YpaA is an uncharacterized protein from Lactococcus lactis subsp. lactis. The site considered here was mostly helical, with a broad hydrophobic surface and several polar and charged side chains.

Target sequence: MTILTIILSLLVALEFFYIMYLETFATSSKTTSRVFNMGKEELERSSVQTLFKNQGIYNGLIGLGLIYAIFFSSAQLEIVRLLLIYIILVALYGSLTSNKKIILTQGGLAILALISSFF

The binder was a 92-residue miniprotein that met this site with two helices.

Starting sequence: MHHLSPAEKKRRKFQRKILKILLKGFKKLLKENQAQLKETQKELKKTQAKKKNKKDEEEIAEDKEEIAILKISILIAKIRIAVVKILLKNVN

Predicted starting complex, target first:
């Protein structure tokens, strides 16, 4: 795996730690409301809070998965590509069901990293 | 690589198209976040100048948190744009 793809995949990991922050620790913020196209009243519902905070942990673990693949796996390129494709498909679904910008904000850097992996 | 195969030329053309679409989208997101930051900063200053009660103190704290989040969002958008430009050089 090239240095370019490693750097971009690390940036994707950092981005997903930031997404975890929004979902788990800034759940009702104006940015989170805008990103997910959900009003403050809906986001403050107990059940929504619980599900959003849990979703943030999933996204953080994807970031950790990228770190593991880069530094601790013998199948580095295969695992990184799998996780990048996973991210892109999940972001595409989110763009269709929540906010069209999600493919850019959550999938955009992953698309760039995946493209670079074919250089 | 002195010569690109027909399949490689097609892949580069597709990648270039995707990268151009992403660049336009990332620039729009950057502008939107910058506008929202400016608006929130203006709101914060207005509330601070007229601070009179506990409700105003809570609004100040909310605006400060939103400003911090927006600054991070702007940094990410700038990084995405820079990366797209680097990749466009590599697919030409």
């Amino acid at each position: 795996m090239t240095i370019l793809t490693i750097i971009l995949s690390l940036l994707v990991a950092l981005e997903f730690f930031y997404i975890m922050y929004l979902e788990t620790f800034a759940t009702s913020s104006k940015t989170t409301s805008r990103v997910f196209n959900m009003g403050k009243e809906e986001l403050e519902r107990s059940s929504v809070q619980t599900l959003f905070k849990n979703q943030g942990i999933y996204n953080g673990l994807i970031g950790l998965g990228l770190i593991y693949a880069i530094f601790f796996s013998s199948a580095q390129l295969e695992i990184v590509r799998l996780l990048l494709i996973y991210i892109i498909l999940v972001a595409l679904y989110g763009s269709l069901t929540s906010n069209k910008k999600i493919i850019l904000t959550q999938g955009g850097l992953a698309i760039l990293a995946l493209i670079s992996s074919f250089f | 690589m002195h010569h690109l195969s027909p399949a490689e030329k097609k892949r580069r053309k597709f990648q270039r198209k995707i990268l151009k679409i992403l660049l336009k989208g990332f620039k729009k997101l950057l502008k939107e976040n910058q506008a929202q930051l400016k608006e929130t900063q203006k709101e914060l200053k207005k509330t601070q100048a007229k601070k009179k009660n506990k409700k105003d103190e809570e609004e100040i704290a909310e605006d400060k948190e939103e400003i911090a989040i927006l600054k991070i969002s702007i940094l990410i958008a700038k990084i995405r744009i820079a990366v797209v430009k680097i990749l466009l050089k590599n697919v030409n």

All structures and outcomes below were computed, and none was verified by measurement. Each candidate was made from the current lead, initially the starting design, and compared with it.

## Candidate 1: Q15Y

Q15Y, in binder helix 1, was predicted to be neutral. Glutamine had rested against target I115, and the larger tyrosine also reached target F119. Binder L87 lost its own contact with F119, so the ring may have redistributed packing more than it added any. The starting design remained the current lead.

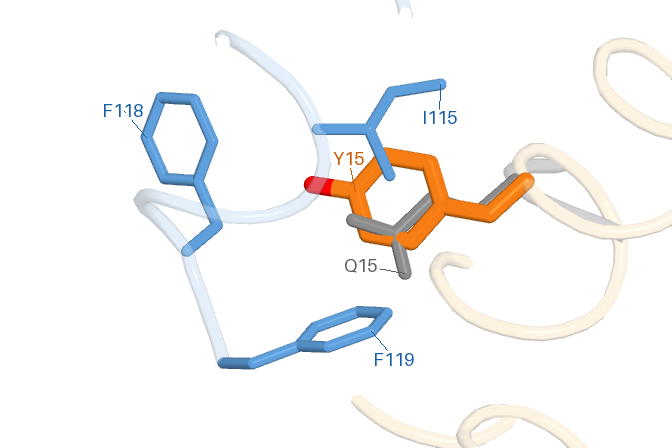
Q15Y is shown with the old side chain in gray, the new one in orange, and target I115, F118 and F119 in blue. Each close-up shows one of several predicted models, with close polar atoms joined by dashes; the text goes by what most predictions agree on, which may be fewer bonds.

## Candidate 2: E66D

Shortening an acidic side chain in helix 2 with E66D was also predicted to be neutral. Glutamate had hydrogen-bonded to target T31 and the backbone of K30 and T31, and formed a salt bridge with R34. Aspartate lost the backbone bonds but kept the T31 bond and the bridge, which apparently sufficed. It was not carried forward.

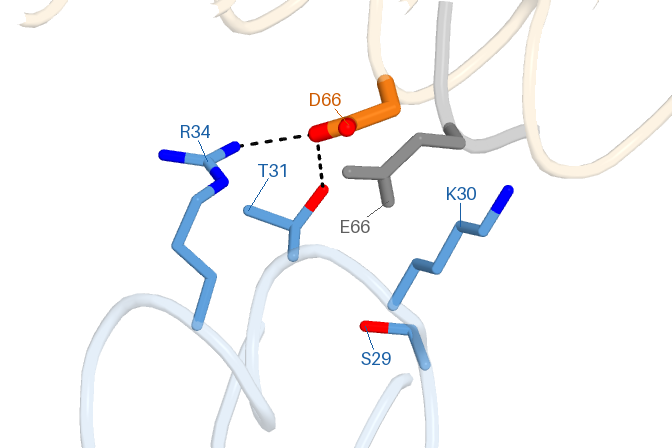
E66D is shown with target S29, K30, T31 and R34.

## Candidate 3: I18M

The prediction for I18M, in helix 1, was neutral. Isoleucine and methionine both only grazed target I111 and I115, suggesting a peripheral position. The current lead stood.

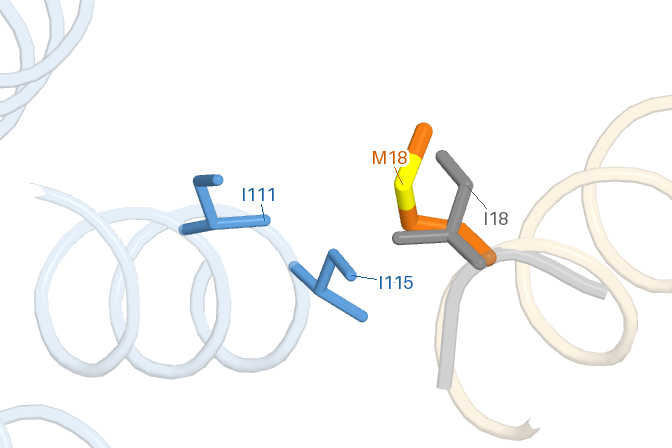
I18M appears beside target I111 and I115.

## Candidate 4: E66S

E66S was predicted to be deleterious and was dropped. Serine still touched target K30 but, being short and uncharged, gave up glutamate's hydrogen bonds and its salt bridge to target R34. Those losses plausibly mattered in this particular sequence background.

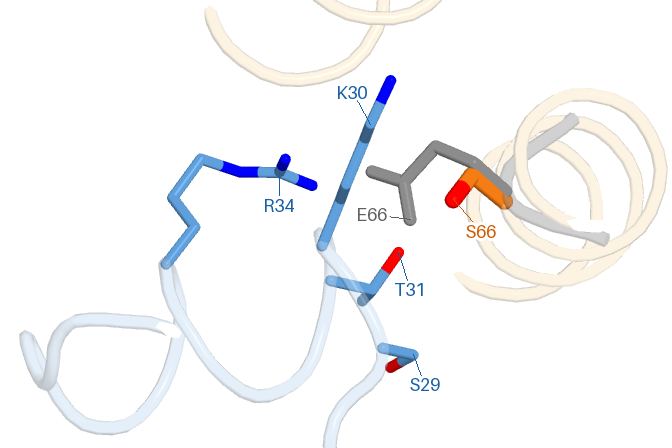
E66S is drawn with target S29, K30, T31 and R34.

## Candidate 5: E66Y

Placing a ring at the same position, E66Y, was predicted to be deleterious. Tyrosine lay against target R34 without reproducing glutamate's polar interactions, and binder E43 lost its salt bridge to target K30. The bulky ring probably fitted this polar patch poorly, and glutamate stayed.

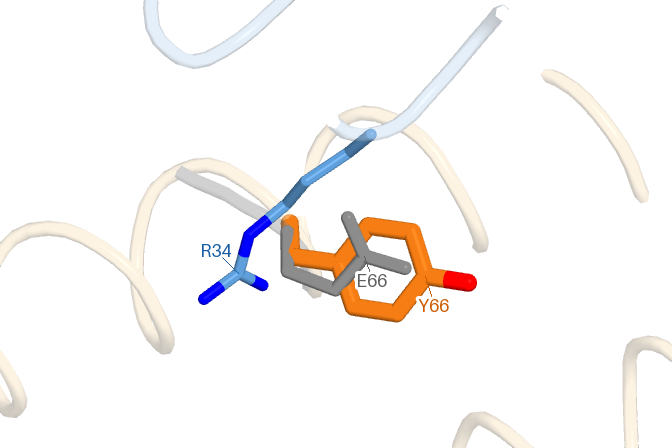
E66Y is shown near target R34, with the old binder laid onto the new pose.

## Candidate 6: L87N

L87N, late in helix 2, came out neutral in the prediction. Leucine had packed against target L112 and F119. Asparagine kept the F119 contact and hydrogen-bonded to the L112 backbone, perhaps offsetting the loss of hydrophobic surface. The current lead kept leucine.

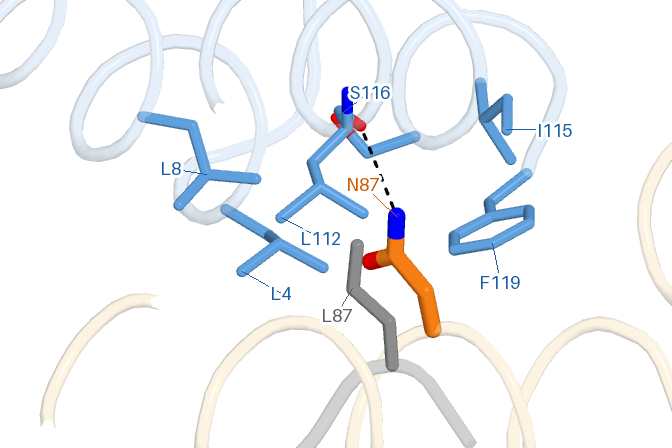
L87N is shown among target L4, L8, L112, I115, S116 and F119.

## Candidate 7: Q15W and L22V

Together, the helix 1 substitutions Q15W and L22V were predicted to be neutral. Tryptophan spread across target L112, I115 and F119, where glutamine had touched only I115. The smaller valine kept leucine's contact with target L112 but lost I111. Gain and loss may have cancelled, although neither substitution was tried alone. Neither was retained.

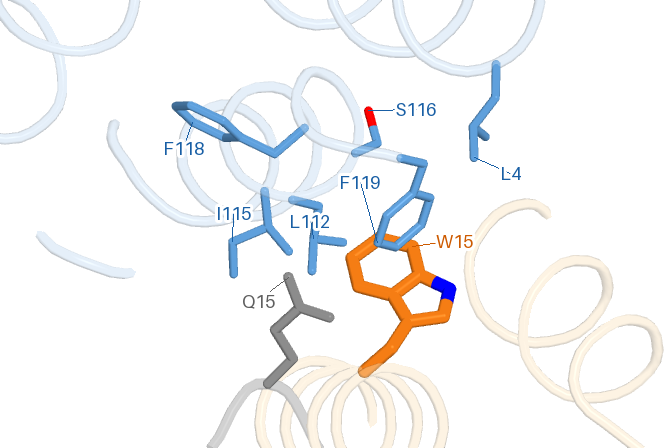
Q15W is shown with target residues including L112, I115 and F119.

## Candidate 8: E65Q and N90I

E65Q and N90I, both in helix 2, were jointly predicted to be beneficial, and this candidate became the current lead. Position 65 lost its negative charge and still only skimmed target Y21 and A26. At position 90, isoleucine took over asparagine's contact with target F119, while nearby binder L87 gained a contact with target L8. A hydrophobic side chain plausibly suited the phenylalanine ring better than an amide did, but the benefit could not be assigned to either substitution alone.

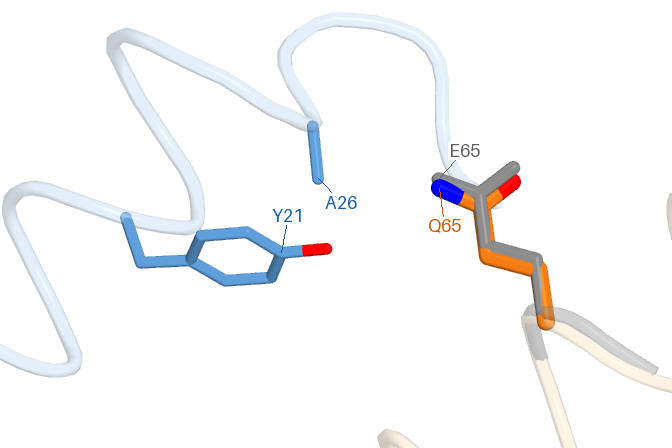
E65Q appears with target Y21 and A26.

## Candidate 9: I69L

I69L, in helix 2, was predicted to be slightly beneficial and was carried forward. Both isomers nestled against target Y21, L22 and T31, with a hydrogen bond from their backbone to target Y18. Leucine branches farther from the backbone and generally favors helices more, but the unchanged contacts did not explain the gain.

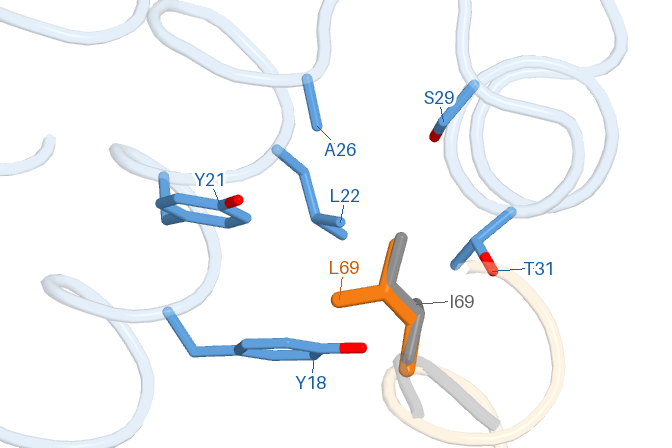
I69L is shown among target Y18, Y21, L22, A26, S29 and T31.

## Candidate 10: E66D and R80E

Combining E66D with R80E in helix 2 gave a neutral prediction, and the pair was set aside. Aspartate kept contact with target K30, T31 and R34, and binder E59 gained a salt bridge to K30. Binder R80 had bridged to target E15, hydrogen-bonded to the T105 backbone and packed against T105 and L109. Glutamate lost all of this and put a like charge near E15. That looked unfavorable, but the accompanying substitution may have masked a cost.

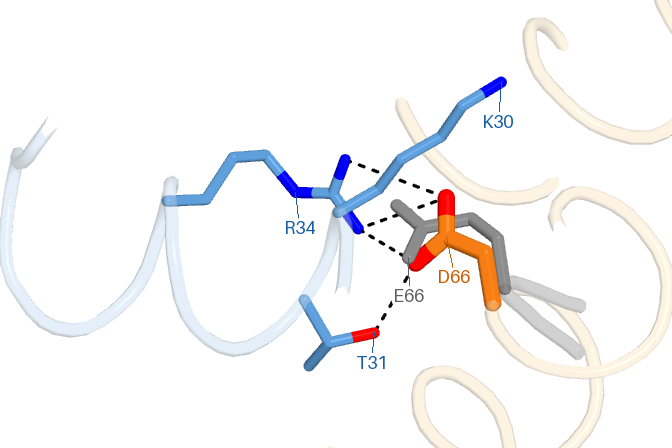
E66D is drawn with target K30, T31 and R34.

## Candidate 11: I76K

The helix 2 substitution I76K was predicted to be deleterious and was discarded. Lysine traded isoleucine's packing against target Y18 for a salt bridge with target E15. Binder L69 also lost its hydrogen bond to Y18, and binder E66 its bonds to target T31. The new charge pair apparently could not repay the disruption around it.

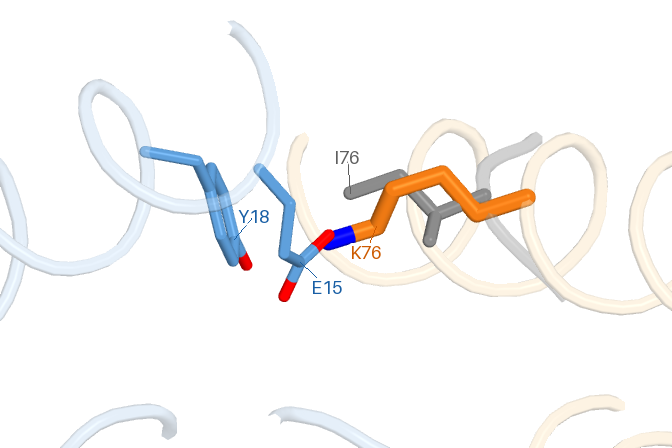
I76K is shown with target E15 and Y18.

## Candidate 12: E66S

On the current lead, E66S was predicted to be neutral, unlike its deleterious result on the starting design. Serine again lost glutamate's polar interactions and scarcely reached target K30 and T31. This time binder N33 gained a hydrogen bond to target R34, which may have compensated. The value of the acid thus seemed to depend on its surroundings. Serine was not adopted.

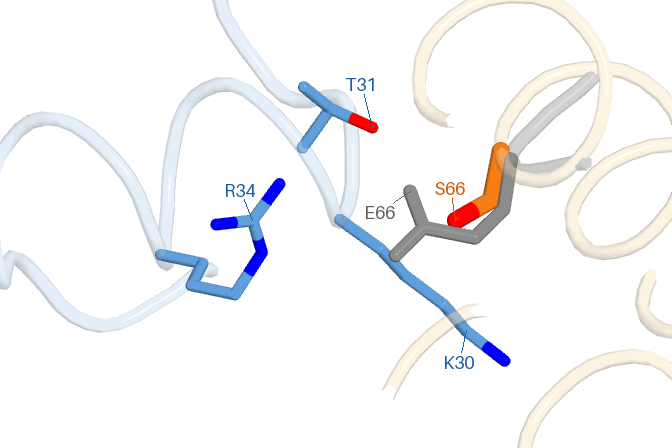
E66S appears beside target K30, T31 and R34.

## Candidate 13: G25E and I76L

G25E in helix 1, paired with I76L in helix 2, was predicted to be neutral. Glutamate leaned on target L104, which glycine had hardly reached, and leucine kept isoleucine's contact with target Y18 while adding E15. Binder R80 stopped packing against target T105. The added contacts brought no evident net gain, and the current lead stood.

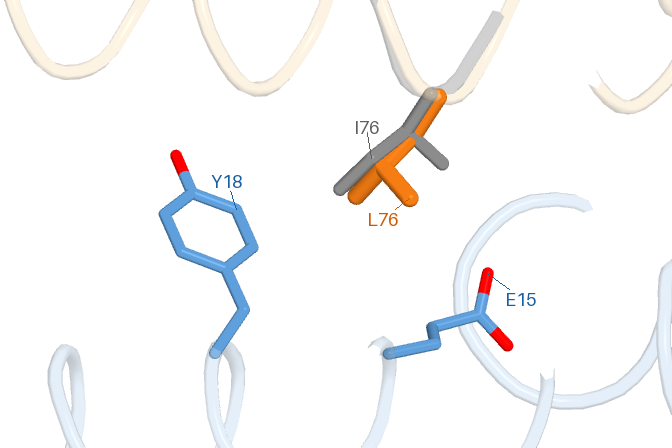
I76L is shown with target E15 and Y18.

## Candidate 14: L70V

For L70V, in helix 2, the predicted effect was neutral. Both side chains made only glancing contact with target T31 and R34, so there was probably little to lose by shortening this one. Leucine stayed.

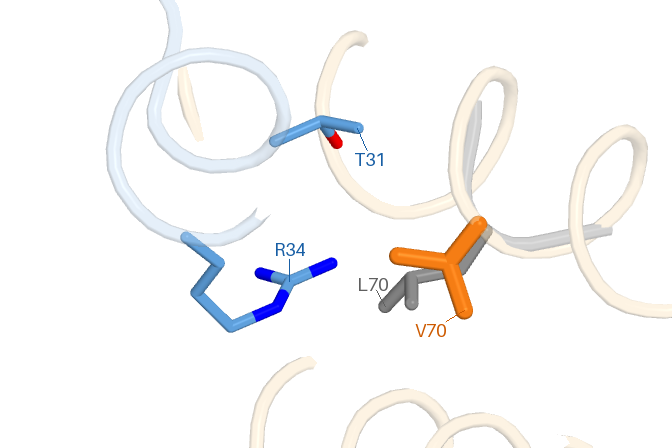
L70V is drawn near target T31 and R34.

## Candidate 15: E66D

Made alone on the current lead, E66D was predicted to be slightly beneficial and was kept. Aspartate gave up glutamate's packing and backbone bond with target T31, but preserved the K30 contact, the T31 side-chain hydrogen bond and the R34 salt bridge. Binder E59 gained a bridge to target K30, a possible source of the small advantage that had not appeared in candidate 2. Comparison with candidate 10 suggested that R80E had carried a small cost.

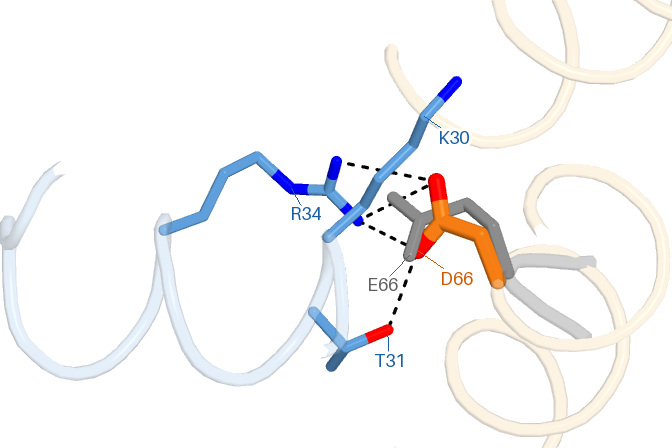
E66D is shown with target K30, T31 and R34.

## Candidate 16: M1H and I76L

M1H, in the binder's N-terminal loop, and I76L were together predicted to be neutral and were not retained. Neither residue at position 1 made lasting contact with the target, and leucine lay against target Y18 as isoleucine had. Binder F26 and L29 lost some packing without an evident penalty.

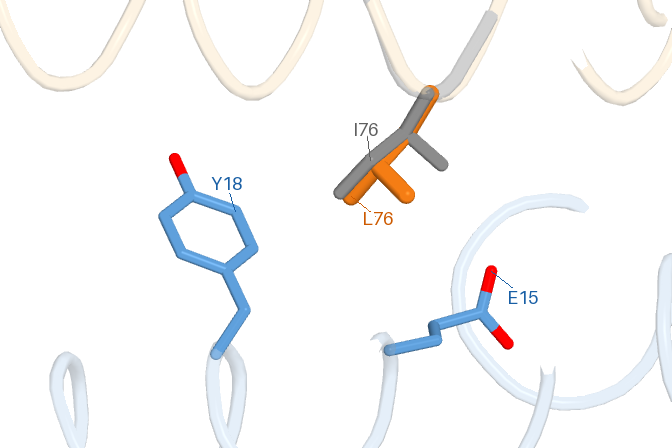
I76L appears beside target E15 and Y18.

## What the target wanted from a binder

The best design was candidate 15, carrying E65Q, E66D, I69L and N90I. It was predicted to be far better than the starting design, and its interface was modelled with confidence.

Final sequence: MHHLSPAEKKRRKFQRKILKILLKGFKKLLKENQAQLKETQKELKKTQAKKKNKKDEEEIAEDKQDIALLKISILIAKIRIAVVKILLKIVN

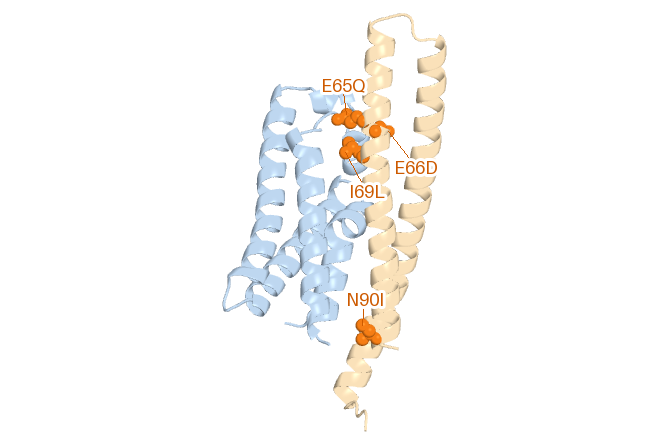
The whole final complex is shown with the target in pale blue, the binder in pale orange, and side chains that differ from the start as orange spheres.

The predictions favored broad hydrophobic coverage. Binder L19, L22, F26 and L29 lined the target helix bearing L104, L112 and I115, while binder V83, V84, L87, I90 and V91 covered target L8, L112 and F119. Isoleucine at 90 was favored in combination with glutamine at 65. Around target Y18, the predictions slightly preferred leucine at binder position 69 and accepted isoleucine or leucine at 76.

They also favored complementary charge. Binder E43, E59, D63 and D66 faced the basic patch formed by target K30 and R34, with aspartate slightly preferred at 66 in the later background, and binder R80 paired with target E15. Larger aromatic residues at binder position 15 offered no evident gain. The binder residues to avoid, by these predictions, were lysine at 76, tyrosine at 66 and, less certainly, serine at 66 and glutamate at 80.